# Pairing a minibinder with the strand edge of a DUF3303 protein

The exposed edge of a β-strand poses an awkward chemical problem. Its backbone amides and carbonyls offer hydrogen bonds, but water offers the same, so a binder must align with them while also fitting the mixture of greasy and charged side chains nearby. Here the edge belonged to a DUF3303 domain-containing protein from a Solirubrobacterales bacterium, and the binder was an 84-residue miniprotein. Binding was never measured; every structure and effect described here was computed.

Target sequence: MIDVEYRAWISIPNFPSAEGDAWEPFIDYMEAAHGEFGPVLGWESGRLANLVMSTDAESPTEAAQVLFAAAADGLRAVDLVDLYPSAVKIELAEDEPVPA

Starting binder sequence: SLFYLKNPGELGVEIFDSKEEAEKRLEELKEKYNAELLEYNGKYVVLAKEKGFVIPIPEMEEGTVIVFFNKDGKILAILDNLPQ

Predicted complex (target, then binder):
Amino acid sequence: MIDVEYRAWISIPNFPSAEGDAWEPFIDYMEAAHGEFGPVLGWESGRLANLVMSTDAESPTEAAQVLFAAAADGLRAVDLVDLYPSAVKIELAEDEPVPA
Amino acid sequence: SLFYLKNPGELGVEIFDSKEEAEKRLEELKEKYNAELLEYNGKYVVLAKEKGFVIPIPEMEEGTVIVFFNKDGKILAILDNLPQ
């Protein structure tokens, strides 16, 4: 069974500012614990962090659930237990894989 | 009823068939909450969070799927814009 790669933008509302104490520990944790998803953390306007990750999955919904869980784990690891990724936008990262 | 969100940062999602009903609900919720209204596939989606929290509204693009979650990871709504 060949999965398809999905890219996700994971919205984390009210993430402390990029210059705050949580930013570096959060992305460091995500790289160490969930590095297979290629996490990249960016700051959106206002009080919104946007975490970009990718995973192979059978469906966009499965990808969203897997990546939600990874992001939620990272938030707990840095003691941001009142935050969670309330919205995930999913798109196809590439067309069907070409057999080697 | 107006006070249904119990935890900080909790996202509430309500879906209506009628724009009039959704707009009425939006105004009720704005008395206590930060609230937004989206139109999707002939439905009207009302999102709410306690004031002081941001409501994330990803751009609804063709070829994308947006999934809204509660804090426990249960899906509250799926806005599927994939080609049929």
């Amino acid at each position: 069974m060949i999965d398809v790669e999905y890219r996700a933008w994971i919205s984390i509302p009210n993430f402390p500012s990029a210059e705050g104490d949580a930013w570096e520990p959060f992305i460091d944790y995500m790289e160490a614990a969930h590095g297979e998803f290629g996490p990249v953390l960016g700051w959106e306007s206002g009080r919104l962090a946007n975490l970009v990750m990718s995973t192979d999955a059978e469906s966009p919904t499965e990808a969203a659930q897997v990546l939600f869980a990874a992001a939620a784990d990272g938030l707990r690891a840095v003691d941001l237990v009142d935050l969670y990724p309330s919205a995930v936008k999913i798109e196809l990262a590439e067309d069907e894989p070409v057999p080697a | 009823s107006l006070f249904y969100l119990k935890n900080p940062g909790e996202l509430g999602v309500e879906i209506f068939d009628s724009k009039e009903e959704a707009e009425k609900r939006l105004e009720e919720l704005k008395e206590k909450y930060n609230a937004e209204l989206l139109e999707y596939n002939g439905k009207y989606v009302v999102l709410a969070k306690e004031k002081g929290f941001v409501i994330p509204i990803p751009e609804m693009e063709e070829g994308t799927v947006i999934v809204f979650f509660n804090k426990d990871g249960k899906i509250l709504a799926i806005l599927d814009n994939l080609p049929q």

In the starting model, the binder's fourth strand paired with the target through backbone hydrogen bonds, Val65 to target Ile90, Val67 to target Val88 and Phe69 to target Ser86. The preceding binder loop reached target Pro13 and Asn14. All substitutions were in the binder, and each mutant was made from and compared with the working design, the best one up to that point. Both chains have a Phe68.

## The rim around target Tyr84 and Ser86

Put simply, glycine 9 to alanine made the binder stick less tightly in the prediction. Gly9, in a loop, had only grazed target Tyr84. Alanine also brushed target Asn14, Asp82 and Leu83 without settling against any, and the backbone hydrogen bond from binder Phe69 to target Tyr84 disappeared. The loop may have needed glycine's conformational freedom, though the contacts did not establish that.

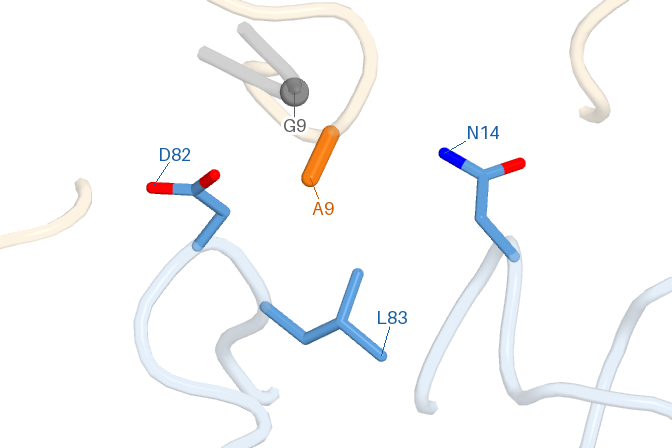
Glycine 9 to alanine near target Asn14, Asp82 and Leu83, with the old side chain in gray, the new one in orange and target residues in blue. Dashes in these pictures mark polar contacts in a single prediction; the discussion ignores those that don't recur across predictions.

Given lysine 49 to alanine, the model expected improved binding. Lys49, on the third strand, had hydrogen-bonded to target Ser86, whereas alanine made no lasting contact. The backbone hydrogen bonds from binder Gly52 to target Asn14 and from Phe69 to target Tyr84 went too, so losing the latter was not necessarily harmful. These losses do not explain a gain, but perhaps confining a flexible, charged lysine had cost more than its bond returned. This mutant became the working design.

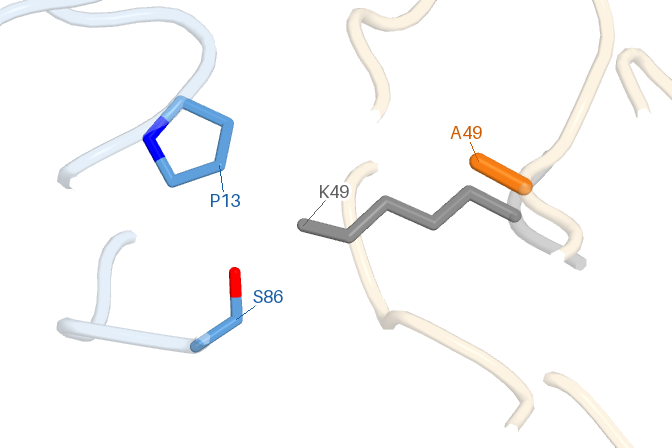
Lysine 49 to alanine, with target Pro13 and Ser86.

## The aromatic end of the paired strand

Combining phenylalanine 53 to leucine, phenylalanine 68 to methionine and phenylalanine 69 to methionine greatly destabilized the modelled complex. Leu53 still rested on target Asn14, but Met68 barely reached target Ala87, which the ring had covered. Met69 kept its backbone bond and its contacts with target Ala64, Gln65 and Phe68, yet lost target Val88. Flexible chains were probably poor replacements for the broad rings on the strand, although the blame could not be divided.

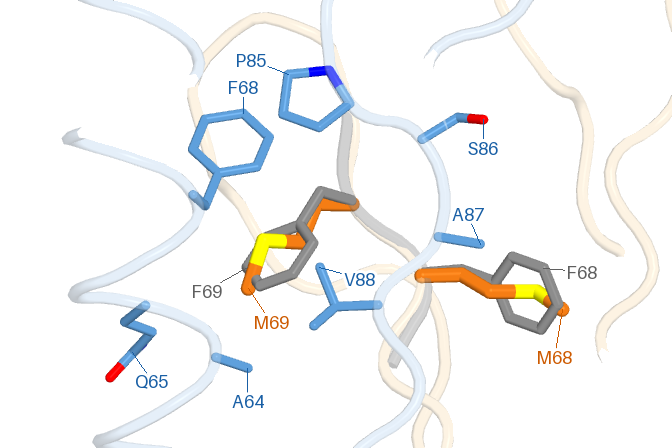
Phenylalanines 68 and 69 to methionine, with target Ala64, Gln65, Phe68 and Pro85 through Val88.

With glycine 63 to alanine, isoleucine 66 to valine and phenylalanine 69 to tyrosine, the binder was predicted to stick far less tightly. Ala63 and Val66 largely kept the old contacts, but Tyr69 lost target Ala64 and Gln65, and the salt bridge from binder Glu61 to target Lys89 broke. Regaining the Gly52 hydrogen bond did not compensate. A hydroxyl may have been hard to accommodate against the target's helix, but it was not tested alone.

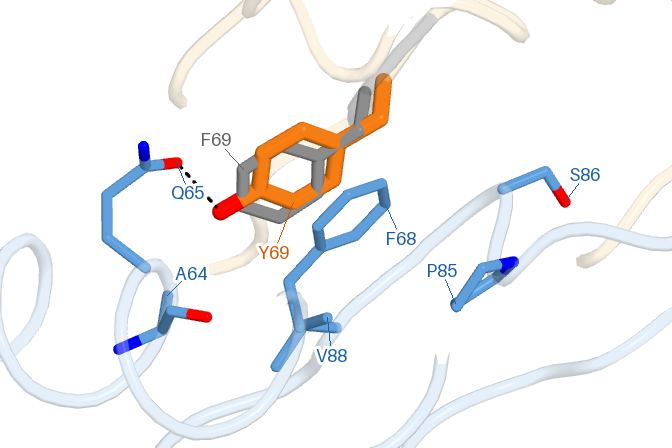
Phenylalanine 69 to tyrosine among target Ala64, Gln65, Phe68, Pro85, Ser86 and Val88.

Given phenylalanine 68 to valine, asparagine 70 to aspartate and aspartate 72 to isoleucine, expected binding was sharply diminished. Loop positions 70 and 72 remained marginal to the interface. Val68 only skimmed target Ser86 and Ala87, and binder Pro56 also came away from Ala87, although Gly9 gained a backbone hydrogen bond to target Tyr84. Uncovering that alanine was a plausible cause, with the loop changes possibly contributing.

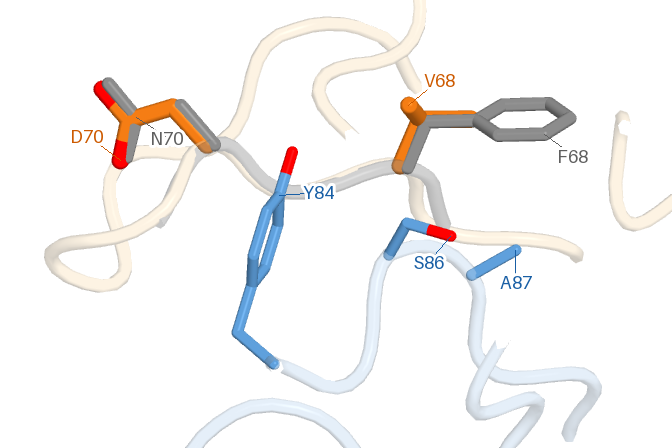
Phenylalanine 68 to valine and asparagine 70 to aspartate, beside target Tyr84, Ser86 and Ala87.

## The loop over target Pro13, Asn14 and Ala87

Valine 54 to alanine left the predicted complex essentially unchanged. In the working design, this valine lay against target Pro13, Asn14, Arg47 and Leu48. Alanine gave up all that packing but kept the backbone hydrogen bond to Asn14, suggesting that the side chain contributed less than its many neighbours implied. Valine stayed.

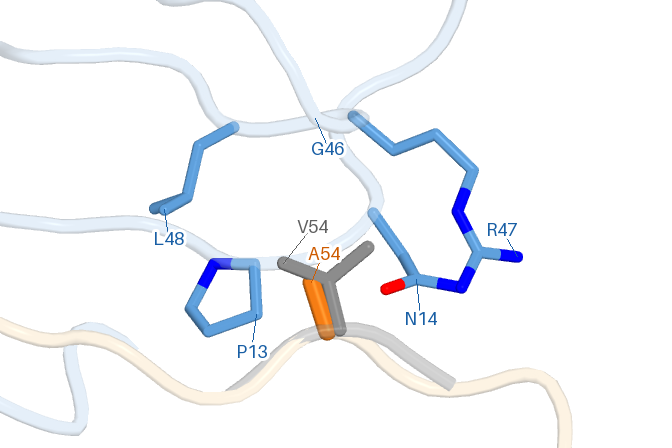
Valine 54 to alanine, facing target Pro13, Asn14, Gly46, Arg47 and Leu48.

Put simply, phenylalanine 53 to tyrosine made the modelled binder stick much as before. Either ring leaned on target Asn14, and a new contact between binder Lys71 and target Asp82 brought no evident benefit. The added hydroxyl could presumably remain in water at this loop position. The substitution was not kept.

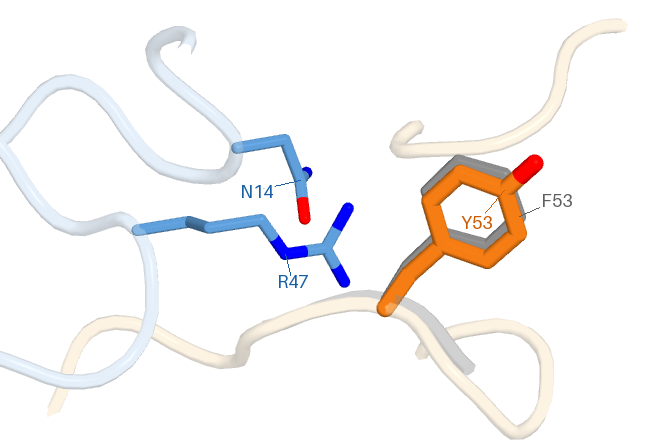
Phenylalanine 53 to tyrosine, next to target Asn14 and Arg47.

Given leucine 11 to tyrosine, proline 56 to isoleucine and phenylalanine 69 to proline, the model expected far weaker binding. It could no longer place the binder reliably, so no new contacts could be read. Leu11 had engaged target Tyr84 and Ser86, and Pro56 target Pro13 and Ala87. Pro69 was a natural suspect, since proline has no amide hydrogen and poorly suits a paired strand, but any of the three could have contributed.

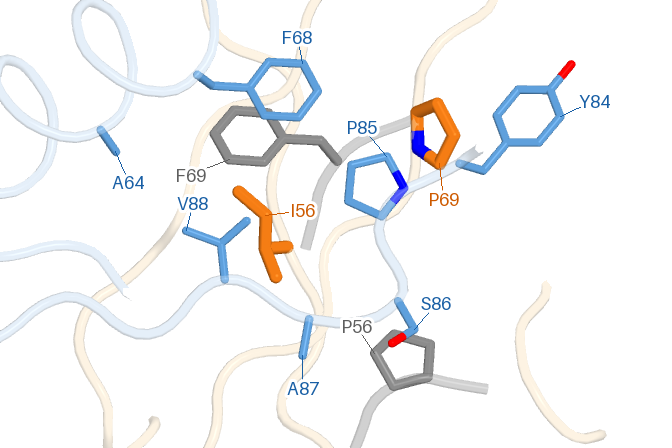
Phenylalanine 69 to proline and proline 56 to isoleucine, with target Ala64, Phe68 and Tyr84 through Val88.

Proline 58 to valine had no clear effect on the computed stability of the complex. Proline had sat against target Ala87 and Lys89, while valine merely brushed Ala87. Meanwhile binder Ile57 gained contact with target Leu48, so the loop may have traded one small hydrophobic contact for another. The working design retained proline.

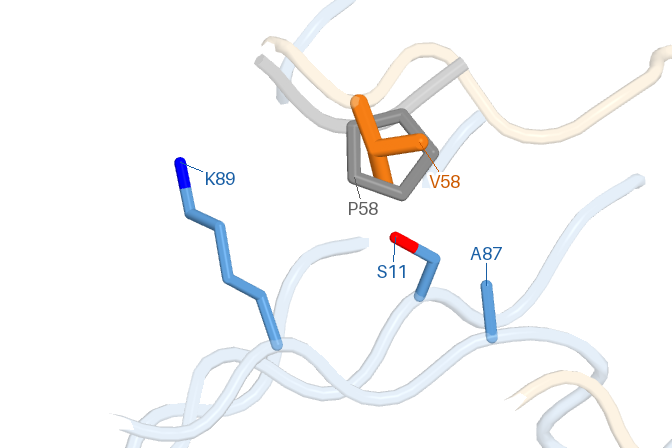
Proline 58 to valine near target Ser11, Ala87 and Lys89.

## Along the paired strand and its flanking loops

A binder carrying proline 8 to tyrosine, valine 65 to tryptophan and lysine 71 to tyrosine was predicted to stick much less tightly. Tryptophan kept the backbone bond to target Ile90 and extended the packing from target Pro60 to Tyr6, Ile90 and Leu92. Tyr71 stayed on target Tyr84, Tyr8 found no steady partner, and binder Val54 lost its hydrogen bond to target Asn14. The bulkier side chains may have disturbed the fit; more contact at position 65 was not enough to rescue this combination.

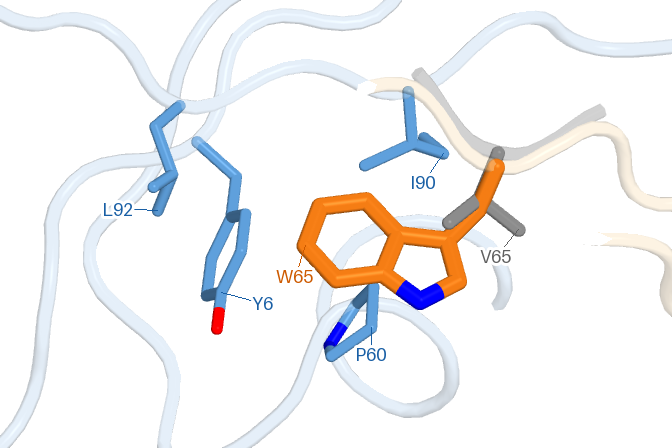
Valine 65 to tryptophan against target Tyr6, Pro60, Ile90 and Leu92.

Given phenylalanine 68 to asparagine alone, predicted binding was severely diminished. The short, polar side chain hardly touched target Ser86 and Ala87, and binder Val54 slipped off target Pro13. This isolated binder position 68 as important. An alanine methyl offers an amide nothing to bond with, whereas a ring can shield it from water and may also support the binder's neighbouring loop.

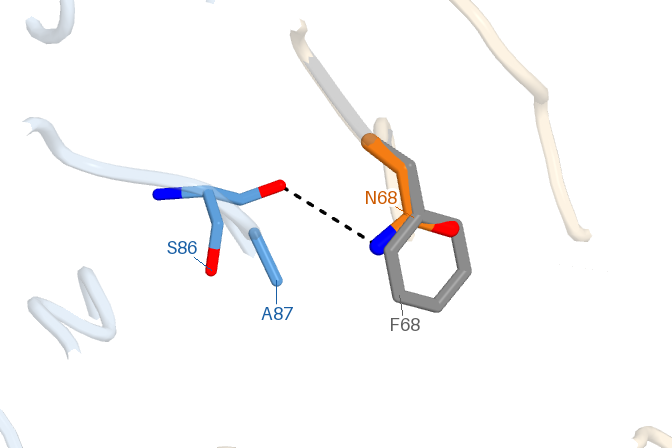
Phenylalanine 68 to asparagine over target Ser86 and Ala87.

Together, glycine 63 to histidine, threonine 64 to aspartate and phenylalanine 69 to methionine strongly destabilized the predicted complex. His63 stayed peripheral. Asp64 formed a salt bridge with target Lys89, but also approached the like-charged target Glu91, and binder Glu61 lost its own bridge, so one ion pair simply replaced another. Met69 lost target Ala64 and Val88, which may have compounded an unprofitable exchange.

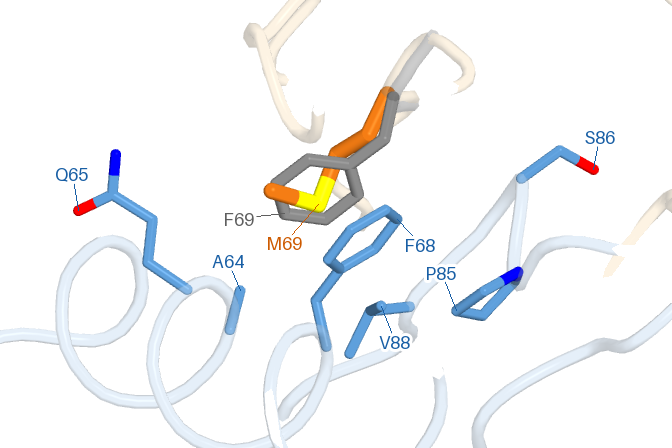
Phenylalanine 69 to methionine, with target Ala64, Gln65, Phe68, Pro85, Ser86 and Val88.

Put simply, phenylalanine 53 to lysine, asparagine 70 to glutamate and lysine 71 to glutamate loosened the binder's predicted hold. Lys53 still met target Asn14, Glu70 remained marginal and Glu71 still lay on target Tyr84, so the contacts offered no explanation. Added negative charge may have been unwelcome near a target loop that includes Asp82.

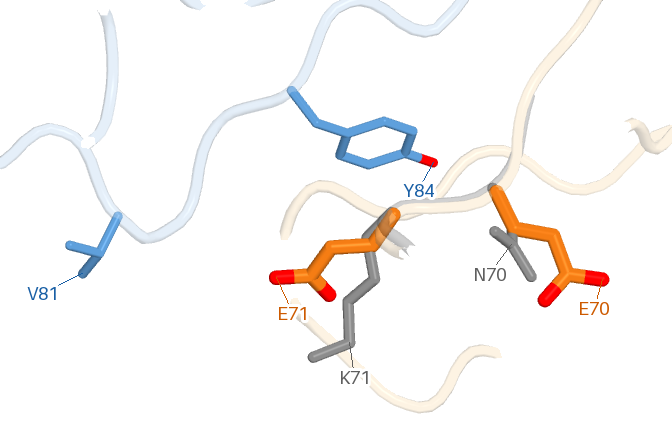
Lysine 71 and asparagine 70 to glutamate, near target Val81 and Tyr84.

Given glycine 63 to alanine by itself, the model expected more or less unaltered binding. Like glycine, alanine grazed target Ile90 and Glu91, now also brushing Leu92, while binder Thr64 lost contact with target Lys89. A methyl evidently fitted here, which pointed to Val66, Tyr69 or the combination as the trouble in the earlier triple mutant. Glycine was retained.

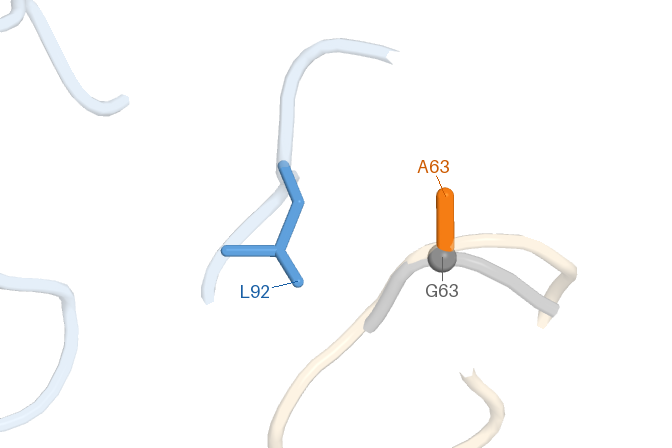
Glycine 63 to alanine beside target Leu92.

Isoleucine 66 to aspartate destabilized the modelled complex. Aspartate maintained the contact with target Lys89 and added a salt bridge, but binder Pro58 left that lysine and Val54 left target Pro13. Isoleucine favors strands and can cover the hydrocarbon stem of a lysine. Aspartate does both poorly, and an exposed ion pair probably could not make up the difference.

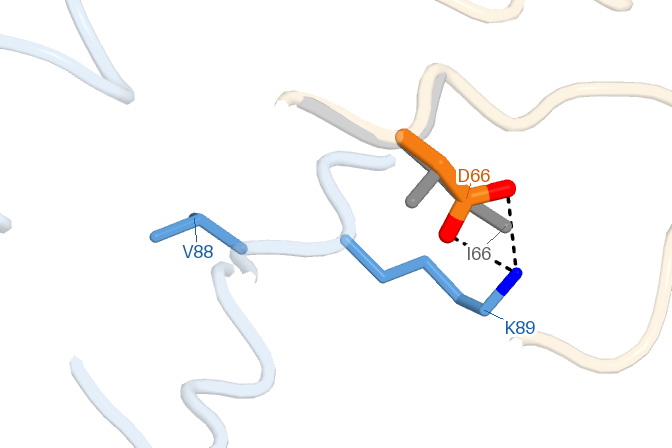
Isoleucine 66 to aspartate, opposite target Val88 and Lys89.

On its own, phenylalanine 68 to methionine made the binder stick less tightly in the model. As with asparagine, packing on target Ala87 dwindled to a glancing touch and binder Val54 lost target Pro13. The penalty was smaller, consistent with methionine preserving hydrophobicity but not the ring's shape. It was also smaller than in the triple mutant containing Met68, implying a further cost there from Leu53, Met69 or both.

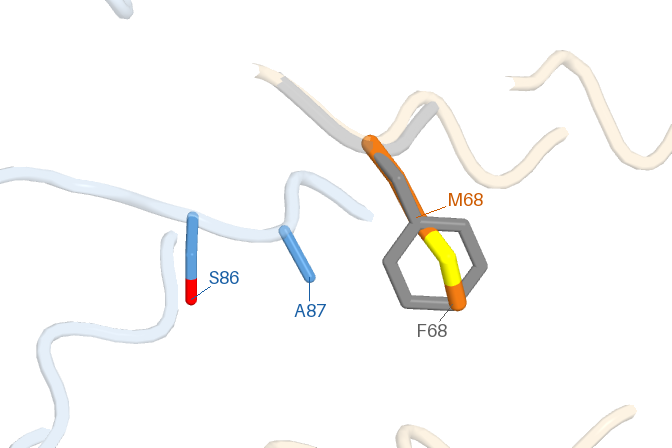
Phenylalanine 68 to methionine over target Ser86 and Ala87.

Given phenylalanine 53 to asparagine, valine 54 to serine and phenylalanine 69 to methionine, expected binding fell steeply. The two polar loop residues made only faint contact around target Asn14, and position 54 lost the backbone hydrogen bond that alanine had preserved. Met69 again failed to engage target Ala64 and Val88. The loop and strand seemed to have loosened together, with neither separable as the cause.

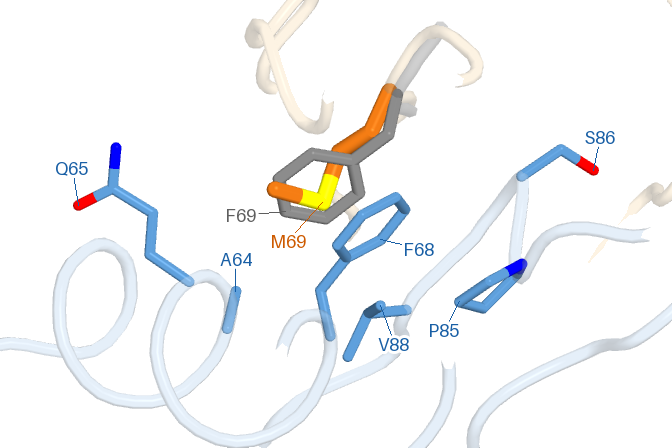
Phenylalanine 69 to methionine among target Ala64, Gln65, Phe68, Pro85, Ser86 and Val88.

The combination of phenylalanine 3 to glutamate, isoleucine 57 to threonine and lysine 71 to serine stabilized the predicted complex. Neither position 3, in the first helix, nor loop position 57 had steady target contact before or after, and serine lay against target Tyr84 as lysine had. The contacts therefore did not account for the gain. Shedding hydrophobic surface or a flexible lysine might have helped, but no single substitution could be credited. All three entered the working design.

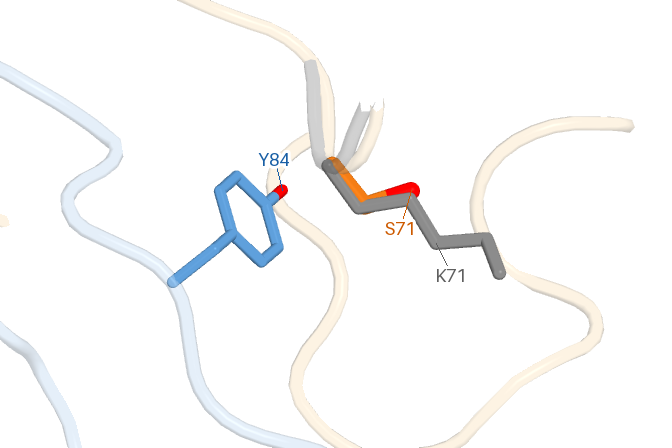
Lysine 71 to serine against target Tyr84.

Put simply, glycine 63 to proline made the binder stick far less tightly in the prediction. Proline itself only grazed target Ile90, but the binder shifted on the target. Binder Val54 lost its hydrogen bond to target Asn14 and its contact with Arg47, and Pro56 left target Pro13. Since alanine had been tolerated, proline's constrained backbone probably misdirected the start of the paired strand.

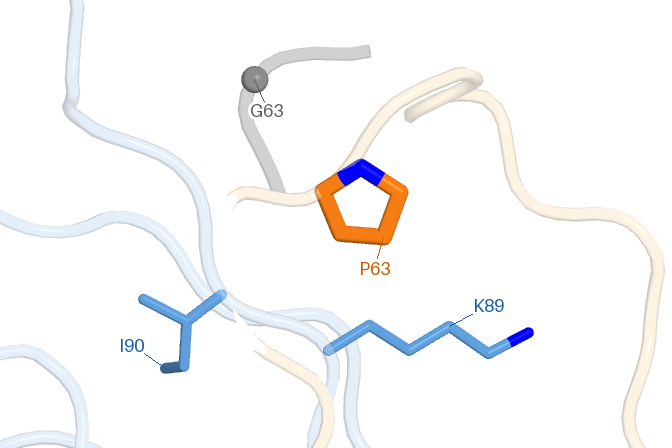
Glycine 63 to proline near target Lys89 and Ile90, with the old binder superimposed on the new pose.

## The assembled interface

The best design combined lysine 49 to alanine with phenylalanine 3 to glutamate, isoleucine 57 to threonine and lysine 71 to serine. It was predicted to bind better than the starting design, with a confidently modelled interface.

Final binder sequence: SLEYLKNPGELGVEIFDSKEEAEKRLEELKEKYNAELLEYNGKYVVLAAEKGFVIPTPEMEEGTVIVFFNSDGKILAILDNLPQ

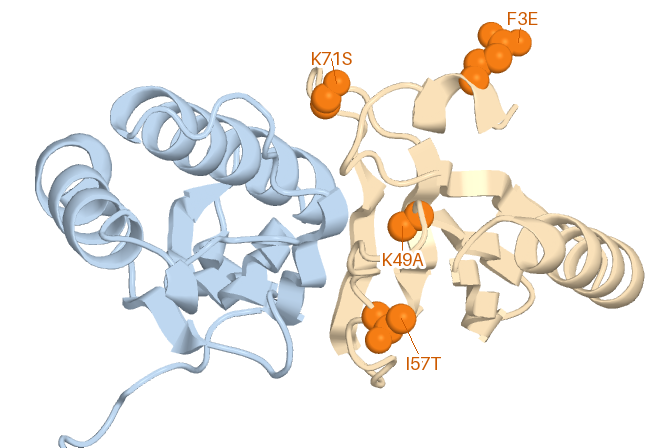
The whole final complex, with the target in pale blue, the binder in pale orange and side chains that differ from the start as orange spheres.

The predictions favored a regular binder strand, paired through Val65, Val67 and Phe69 with target Ile90, Val88 and Ser86, and carrying hydrophobic side chains on both faces. The firmest preferences were phenylalanine at binder position 68, over target Ala87, and isoleucine rather than aspartate at 66, along target Lys89, with binder Glu61 supplying the countercharge. Phenylalanine also looked preferable at 69, against target Ala64, Gln65, Phe68 and Val88. Every mutant replacing it fared much worse, though each carried other substitutions.

Around that core, the predictions favored keeping Gly9 and the backbone hydrogen bond from position 54 to target Asn14, while tolerating Tyr53, Ala54, Val58 or Ala63 individually. Alanine was preferred to lysine at 49, and serine was compatible with position 71. They argued against proline in the paired strand, against giving up the ring at 68, and against sacrificing hydrophobic packing for a salt bridge to target Lys89.